# Nanobody design against the loops and helix of a DUF2505 protein

The site on the DUF2505 domain-containing protein from Algiphilus posed a problem of mixed chemistry. Its loops offered mostly hydrophobic side chains and exposed backbone, while a neighbouring helix set lysines among nonpolar residues. A binder had to cover greasy surface without leaving polar groups buried and unpaired.

Target sequence: MKHSMQSRYPASKAVVLRMFADRAFHERKLTHMGIESFEVLEHSAEDGRFRIKVARDVPVNLPGLKKASGSSRVVHTEDWDLEAGTAAISAEPKGMPLEMWCDARIVDDGDDACVVHYDWEIKASVPVVGRKLEKFVASDMESRAADEVKAGCRFLDDYR

Starting nanobody (VHH, 122 residues): QVQLQESGGGLVQAGGSLRLSCAASGTISDVLLTGWYRQAPGKERELVAGIFTNGNTNYADSVKGRFTISRDNAKNTVYLQMNSLKPEDTAVYYCAVVRFDEEDDTGLIVYWGQGTQVTVSS

All structures, and all judgements of whether a mutation helped or hurt binding, were computed rather than measured. Numbering is sequential along each chain and follows no antibody scheme.

In the starting model, the binder's CDR3 lay against the target helix, CDR2 met the target loops around P97 and S125, and CDR1 reached target V129, K132 and L133. Framework residues covered target L62 and L65. Each variant was made from the best design so far, called the parent.

## The helix face and the M96–P97 loop

Introducing T to L at position 57 and F to I at position 100 gave a steep decline in predicted binding. Binder T57 had only grazed target G95, whereas F100 had rested against target V129, K132, L133 and F136. The variant could not be placed reliably, so the loss of that broad ring was a plausible but unproven cause.

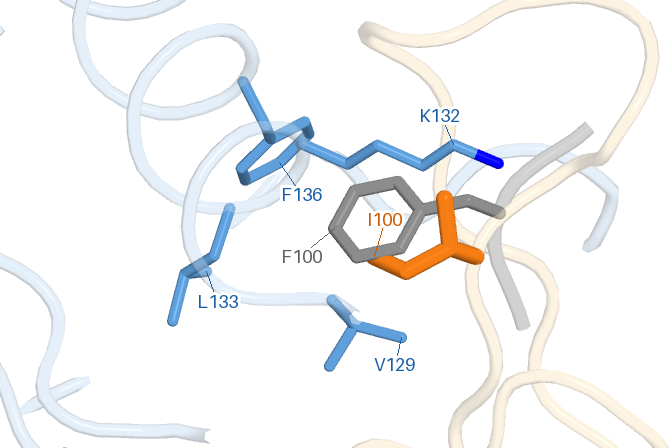
F to I at position 100, with the old side chain gray, the new one orange, and target V129, K132, L133 and F136 blue. In every panel, a dashed line is a polar contact in that particular model; only those that persist from model to model count as bonds in the text.

With F to W at position 52 and L to W at position 108, predicted engagement with the target faded. Binder W52 stayed on target M96 and P97, and W108 touched target P63 as well as F136. However, the pose shifted, separating binder R45 from target L65 and binder F100 from target F136. Two larger rings may have been hard to accommodate together.

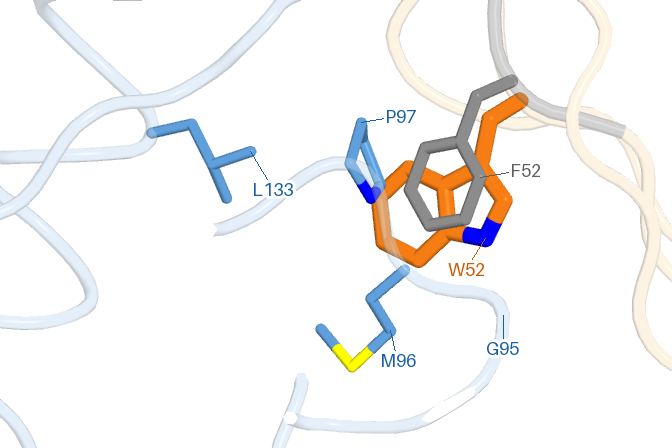
F to W at position 52, beside target G95, M96, P97 and L133.

Relative to the parent, N to M at position 56 and L to Q at position 108 made the modelled interaction stronger, and both were carried forward. Binder N56 had skimmed target M96 and P97, while methionine packed against both, a likely better match for nonpolar side chains. Position 108 moved from target F136 to L62. The pose shifted, giving up some packing elsewhere but letting binder Y37 hydrogen-bond to the backbone of target G64.

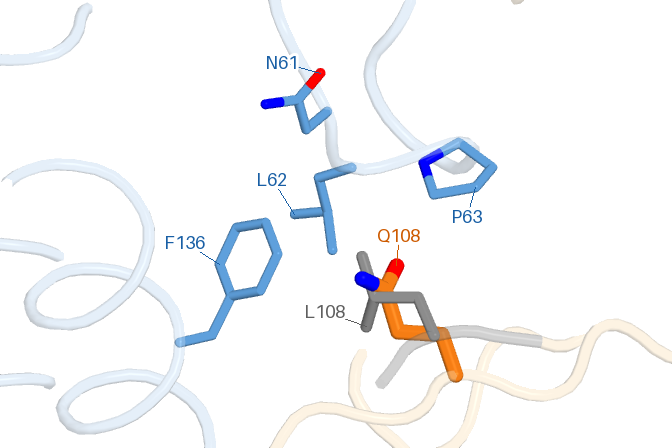
L to Q at position 108, near target N61, L62, P63 and F136.

The variant with V to L at position 31, F to V at position 52 and Q to W at position 108 was predicted to bind far worse. Binder F52 had spanned target L65, M96, P97 and V126, but valine reached only P97, and binder Y37 lost its hydrogen bond. Position 31 stayed peripheral, and the wider packing of binder W108 apparently could not compensate.

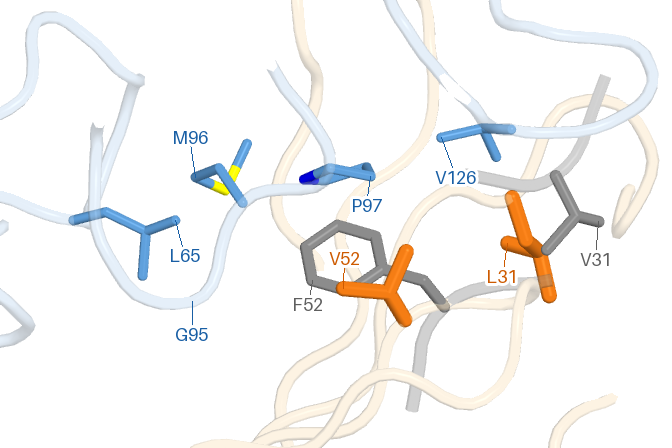
F to V at position 52 and V to L at position 31, with target L65, M96, P97 and V126.

## The helix lysines and their hydrophobic surroundings

Introducing D to S at position 30 and D to Y at position 105 lowered predicted binding. The binder's aspartates had formed salt bridges with target K132 and K135, respectively. Serine hydrogen-bonded to K132 but left target V129, while tyrosine only brushed target F136 and S139. Giving up both charge pairs probably contributed.

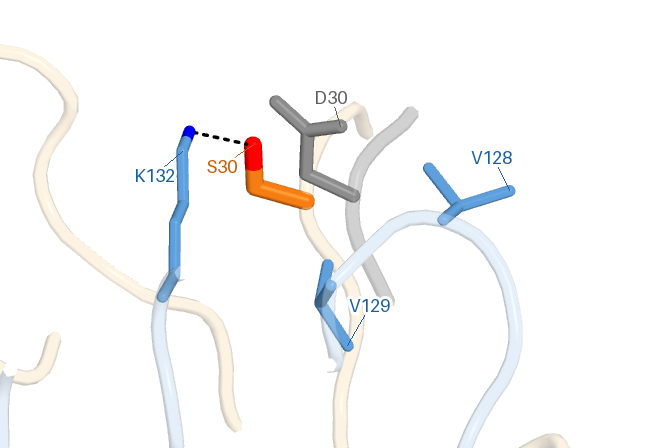
D to S at position 30, beside target V128, V129 and K132.

With V to I at position 31 and F to I at position 52, computed engagement fell sharply. Position 31 still hardly reached target V129. Binder I52 kept target L65 and P97 but lost M96 and V126, and neighbouring binder T53 and N54 also lost packing. Hydrophobicity alone seemed a poor substitute for a ring's reach.

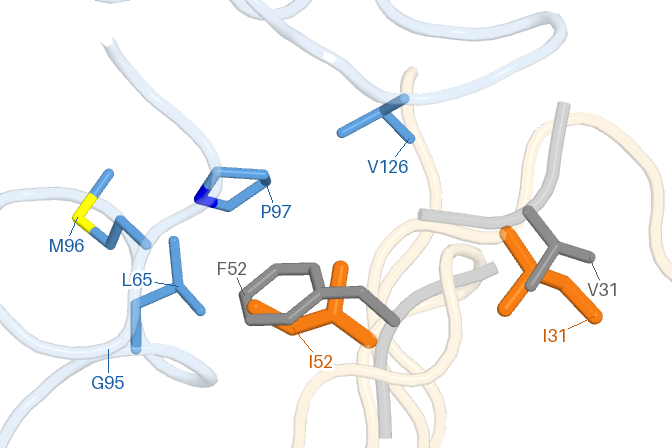
F to I at position 52 and V to I at position 31, with target L65, M96, P97 and V126.

Compared with the parent, D to E at position 105 and Q to N at position 108 made the predicted interaction weaker. Glutamate preserved the salt bridge to target K135, and the shorter asparagine exchanged target L62 for P63. Packing was lost in CDR2 and gained in CDR1, so the contacts gave no clear explanation.

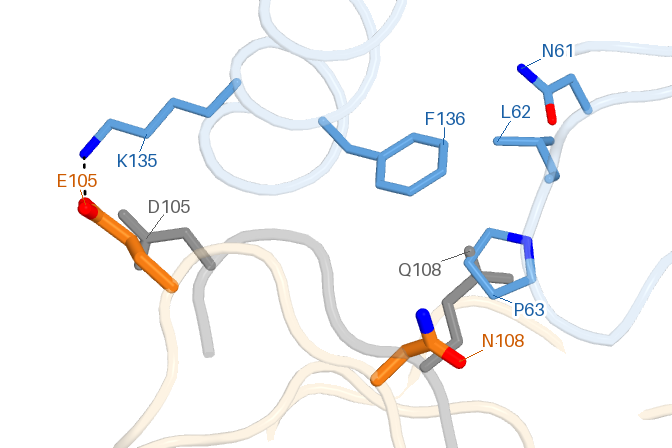
Q to N at position 108 and D to E at position 105, with target L62, P63, K135 and F136.

The variant carrying V to T at position 98 and F to R at position 100 was expected to bind far worse. Binder V98 had contacted target G64, and F100 had covered target V129, K132 and L133. No dependable pose emerged, though a positive charge would plausibly sit badly between a lysine and nonpolar side chains.

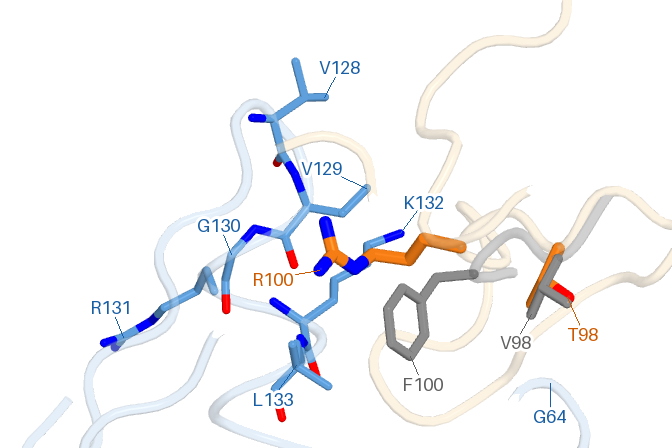
F to R at position 100 and V to T at position 98, laid onto the parent's pose near target G64, V129, K132 and L133.

Introducing D to Q at position 30 and Q to P at position 108 improved predicted binding, and this variant became the parent. Binder Q30 kept the packing on target V129 and replaced the K132 salt bridge with a hydrogen bond. Binder P108 retained target L62 and added P63 and F136, bridging loop and helix. Proline also restricts the backbone and may have steadied CDR3, although neither mutation was tested alone.

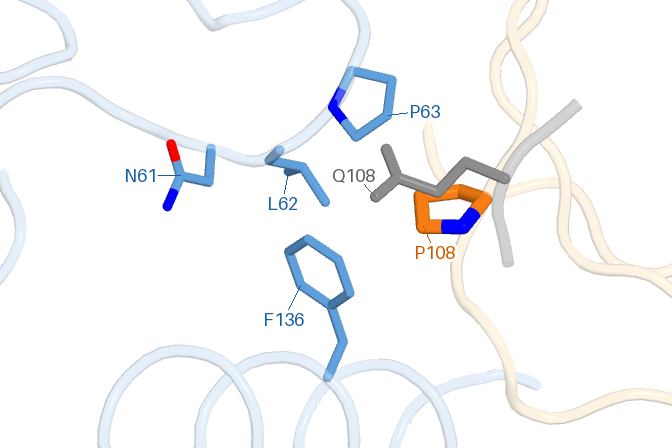
Q to P at position 108, among target N61, L62, P63 and F136.

With L to I at position 32 and F to L at position 100, modelled engagement dropped steeply. Binder L32 had nestled among target L62, V126, V129 and L133, sharing the last two with binder F100. The variant had no trustworthy pose. Both mutations preserved hydrophobicity, which suggested that shape mattered here.

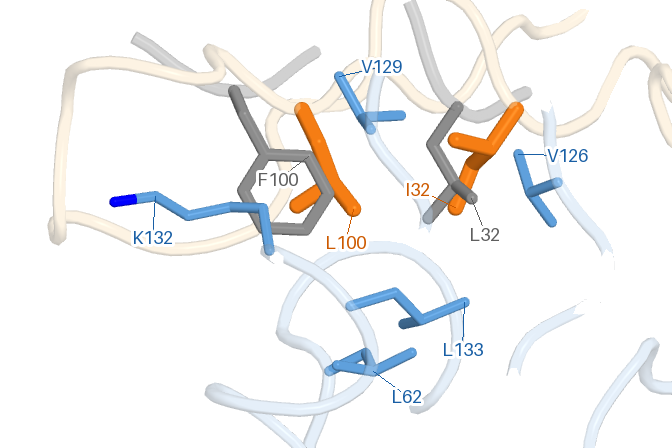
L to I at position 32 and F to L at position 100, with target L62, V126, V129, K132 and L133.

## The loops facing CDR2

Relative to the parent, L to Y at position 33, T to S at position 53 and N to L at position 54 made the computed interaction far weaker. Position 33 stayed on target L65, but serine, lacking threonine's methyl group, loosened the contact with target P127. Leucine's side chain could not reproduce the hydrogen bond from binder N54 to the backbone of target S125. Either loss could have mattered.

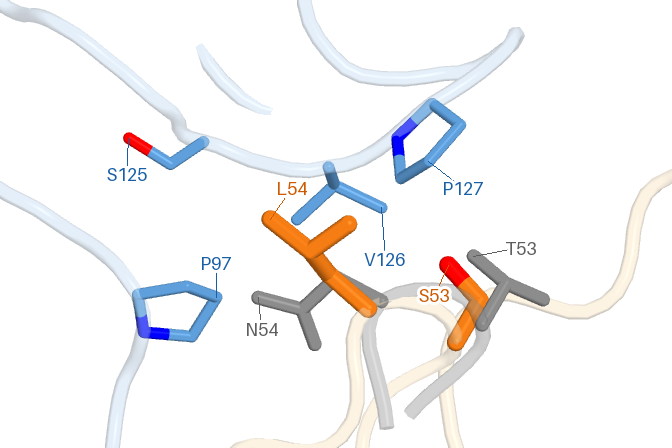
N to L at position 54 and T to S at position 53, beside target P97, S125, V126 and P127.

The variant with F to W at position 52, V to I at position 98 and I to Y at position 109 was predicted to bind better, and all three mutations were kept. Binder W52 held target M96 and P97, reached L62 and hydrogen-bonded to the G95 backbone, as an indole can and a phenyl ring cannot. Positions 98 and 109 made little or no contact before or after. Tryptophan was thus the likeliest contributor, though its earlier setback alongside binder W108 suggested that context mattered.

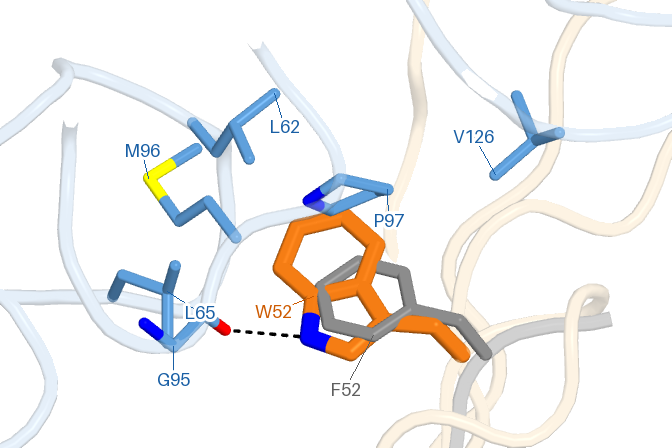
F to W at position 52, with target L62, G95, M96 and P97.

Introducing L to I at position 32, T to F at position 53 and F to R at position 100 brought a large decline in predicted binding. Binder L32 and F100 had covered the patch around target V129 and L133, and binder T53 had lain against target V126 and P127. Without a reliable pose, the damage could not be traced to any one mutation.

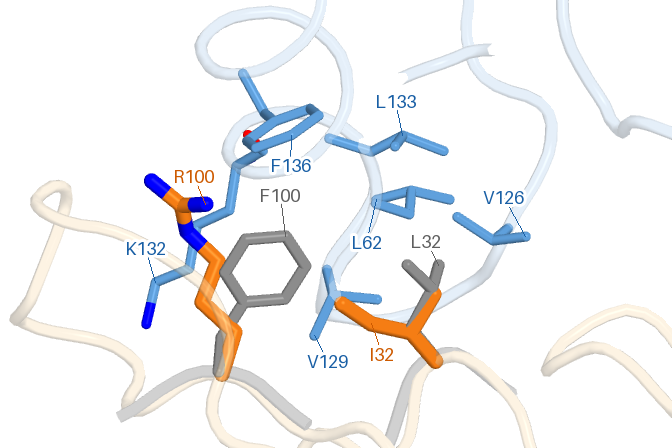
L to I at position 32 and F to R at position 100, laid onto the parent's pose near target L62, V126, V129, K132 and L133.

With W to H at position 52 and T to M at position 53, expected engagement faded greatly. Histidine kept the bond to target G95 and the packing on P97 but lost L62 and M96, while methionine lost target V126. Binder Y37 also left target G64, and new contacts elsewhere did not make up the difference. The hydrogen bond at position 52 seemed insufficient without the surrounding packing.

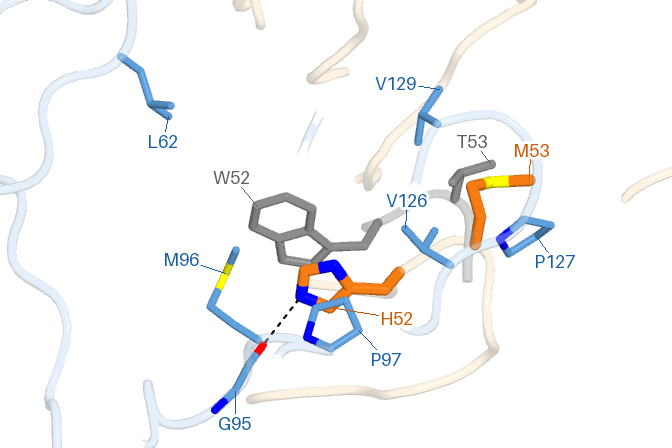
W to H at position 52 and T to M at position 53, with target L62, G95, M96, P97, V126 and P127.

## The wider CDR2 and CDR3 footprint

Against the parent, W to M at position 52, D to E at position 105 and P to W at position 108 made the modelled interaction much weaker. Binder W52 and P108 had both contacted target L62, and binder D105 had paired with target K135. The new placement was uncertain, but replacing two closely fitted rings may have disturbed both CDRs.

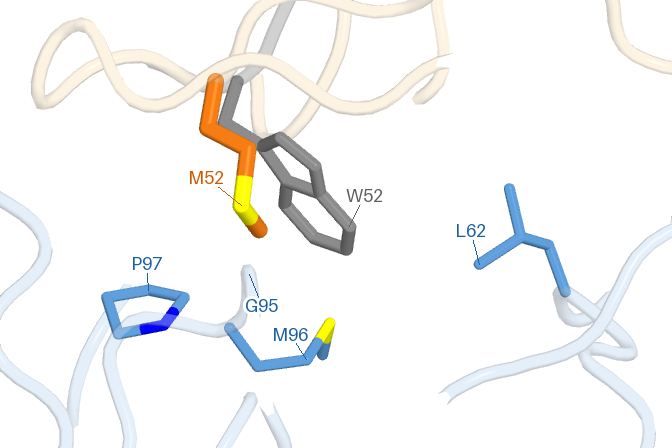
W to M at position 52, near target L62, G95, M96 and P97.

The variant with V to S at position 31, T to Y at position 53 and M to F at position 56 was computed to bind far worse. Binder V31 had been marginal, whereas T53 had packed against target V126 and P127, and M56 against target G95, M96 and P97. Aromatic rings may have crowded these loops, though no credible pose was available to show it.

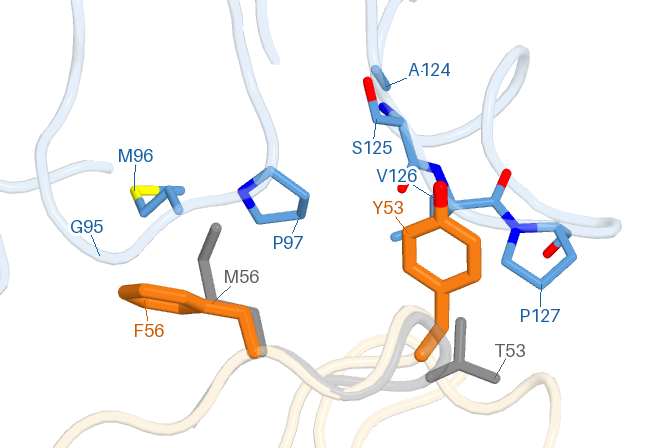
T to Y at position 53 and M to F at position 56, laid onto the parent's pose beside target G95, M96, P97, V126 and P127.

Introducing F to R at position 100 and D to G at position 104 sharply reduced predicted binding. Binder D104 had only grazed target K132, while F100 had covered target V129, K132 and L133. The pose was again unresolved. Losing the ring was the likelier cause, although glycine could also have loosened CDR3.

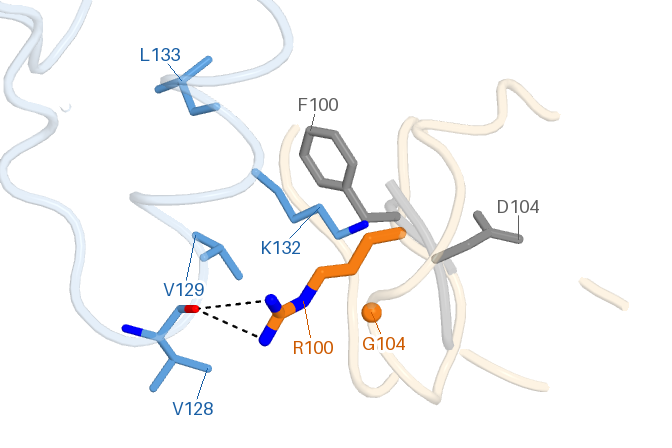
F to R at position 100 and D to G at position 104, with target V128, V129, K132 and L133.

With M to A at position 56 and I to L at position 98, predicted engagement weakened. Alanine lost methionine's packing on target G95, M96 and P97, which probably outweighed the closer contact of binder L98 with target P63.

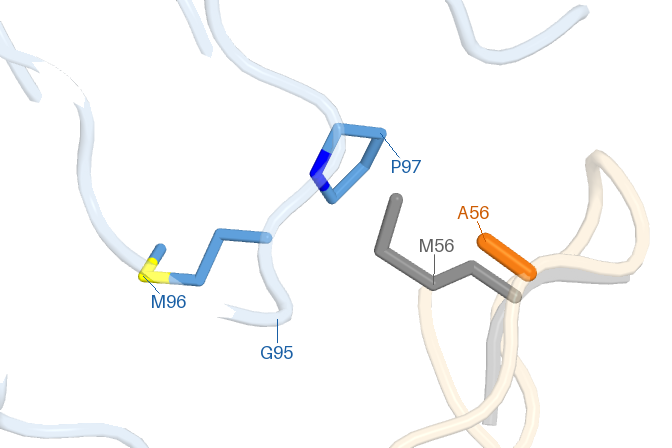
M to A at position 56, beside target G95, M96 and P97.

## The interface as a whole

The best design carried Q30, W52, M56, I98, P108 and Y109. It was predicted to bind far better than the starting nanobody, and its interface was modelled with confidence.

Final sequence: QVQLQESGGGLVQAGGSLRLSCAASGTISQVLLTGWYRQAPGKERELVAGIWTNGMTNYADSVKGRFTISRDNAKNTVYLQMNSLKPEDTAVYYCAVIRFDEEDDTGPYVYWGQGTQVTVSS

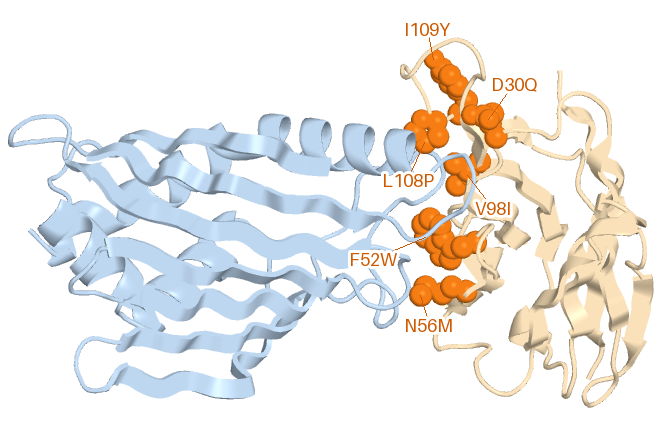
The final complex, with the target pale blue, the binder pale orange and side chains that differ from the start as orange spheres.

The predictions favored a hydrophobic centre, with binder L32 and F100 over target V129 and L133, a large aromatic at position 52 and methionine at 56 over target M96 and P97, and proline at 108 between target L62, P63 and F136. Around it, they favored compact T53 and polar partners for the target's backbone and lysines: binder Y37, N54 and N58 for the backbone of target G64, S125 and G95, binder Q30 for target K132, and binder D105 for target K135.

They disfavored variants that replaced binder F100 or T53, put a side chain smaller than phenylalanine at 52, trimmed 56 to alanine, placed tryptophan at 108 or removed both salt bridges at once. Because every variant combined mutations, each of these preferences remained an inference.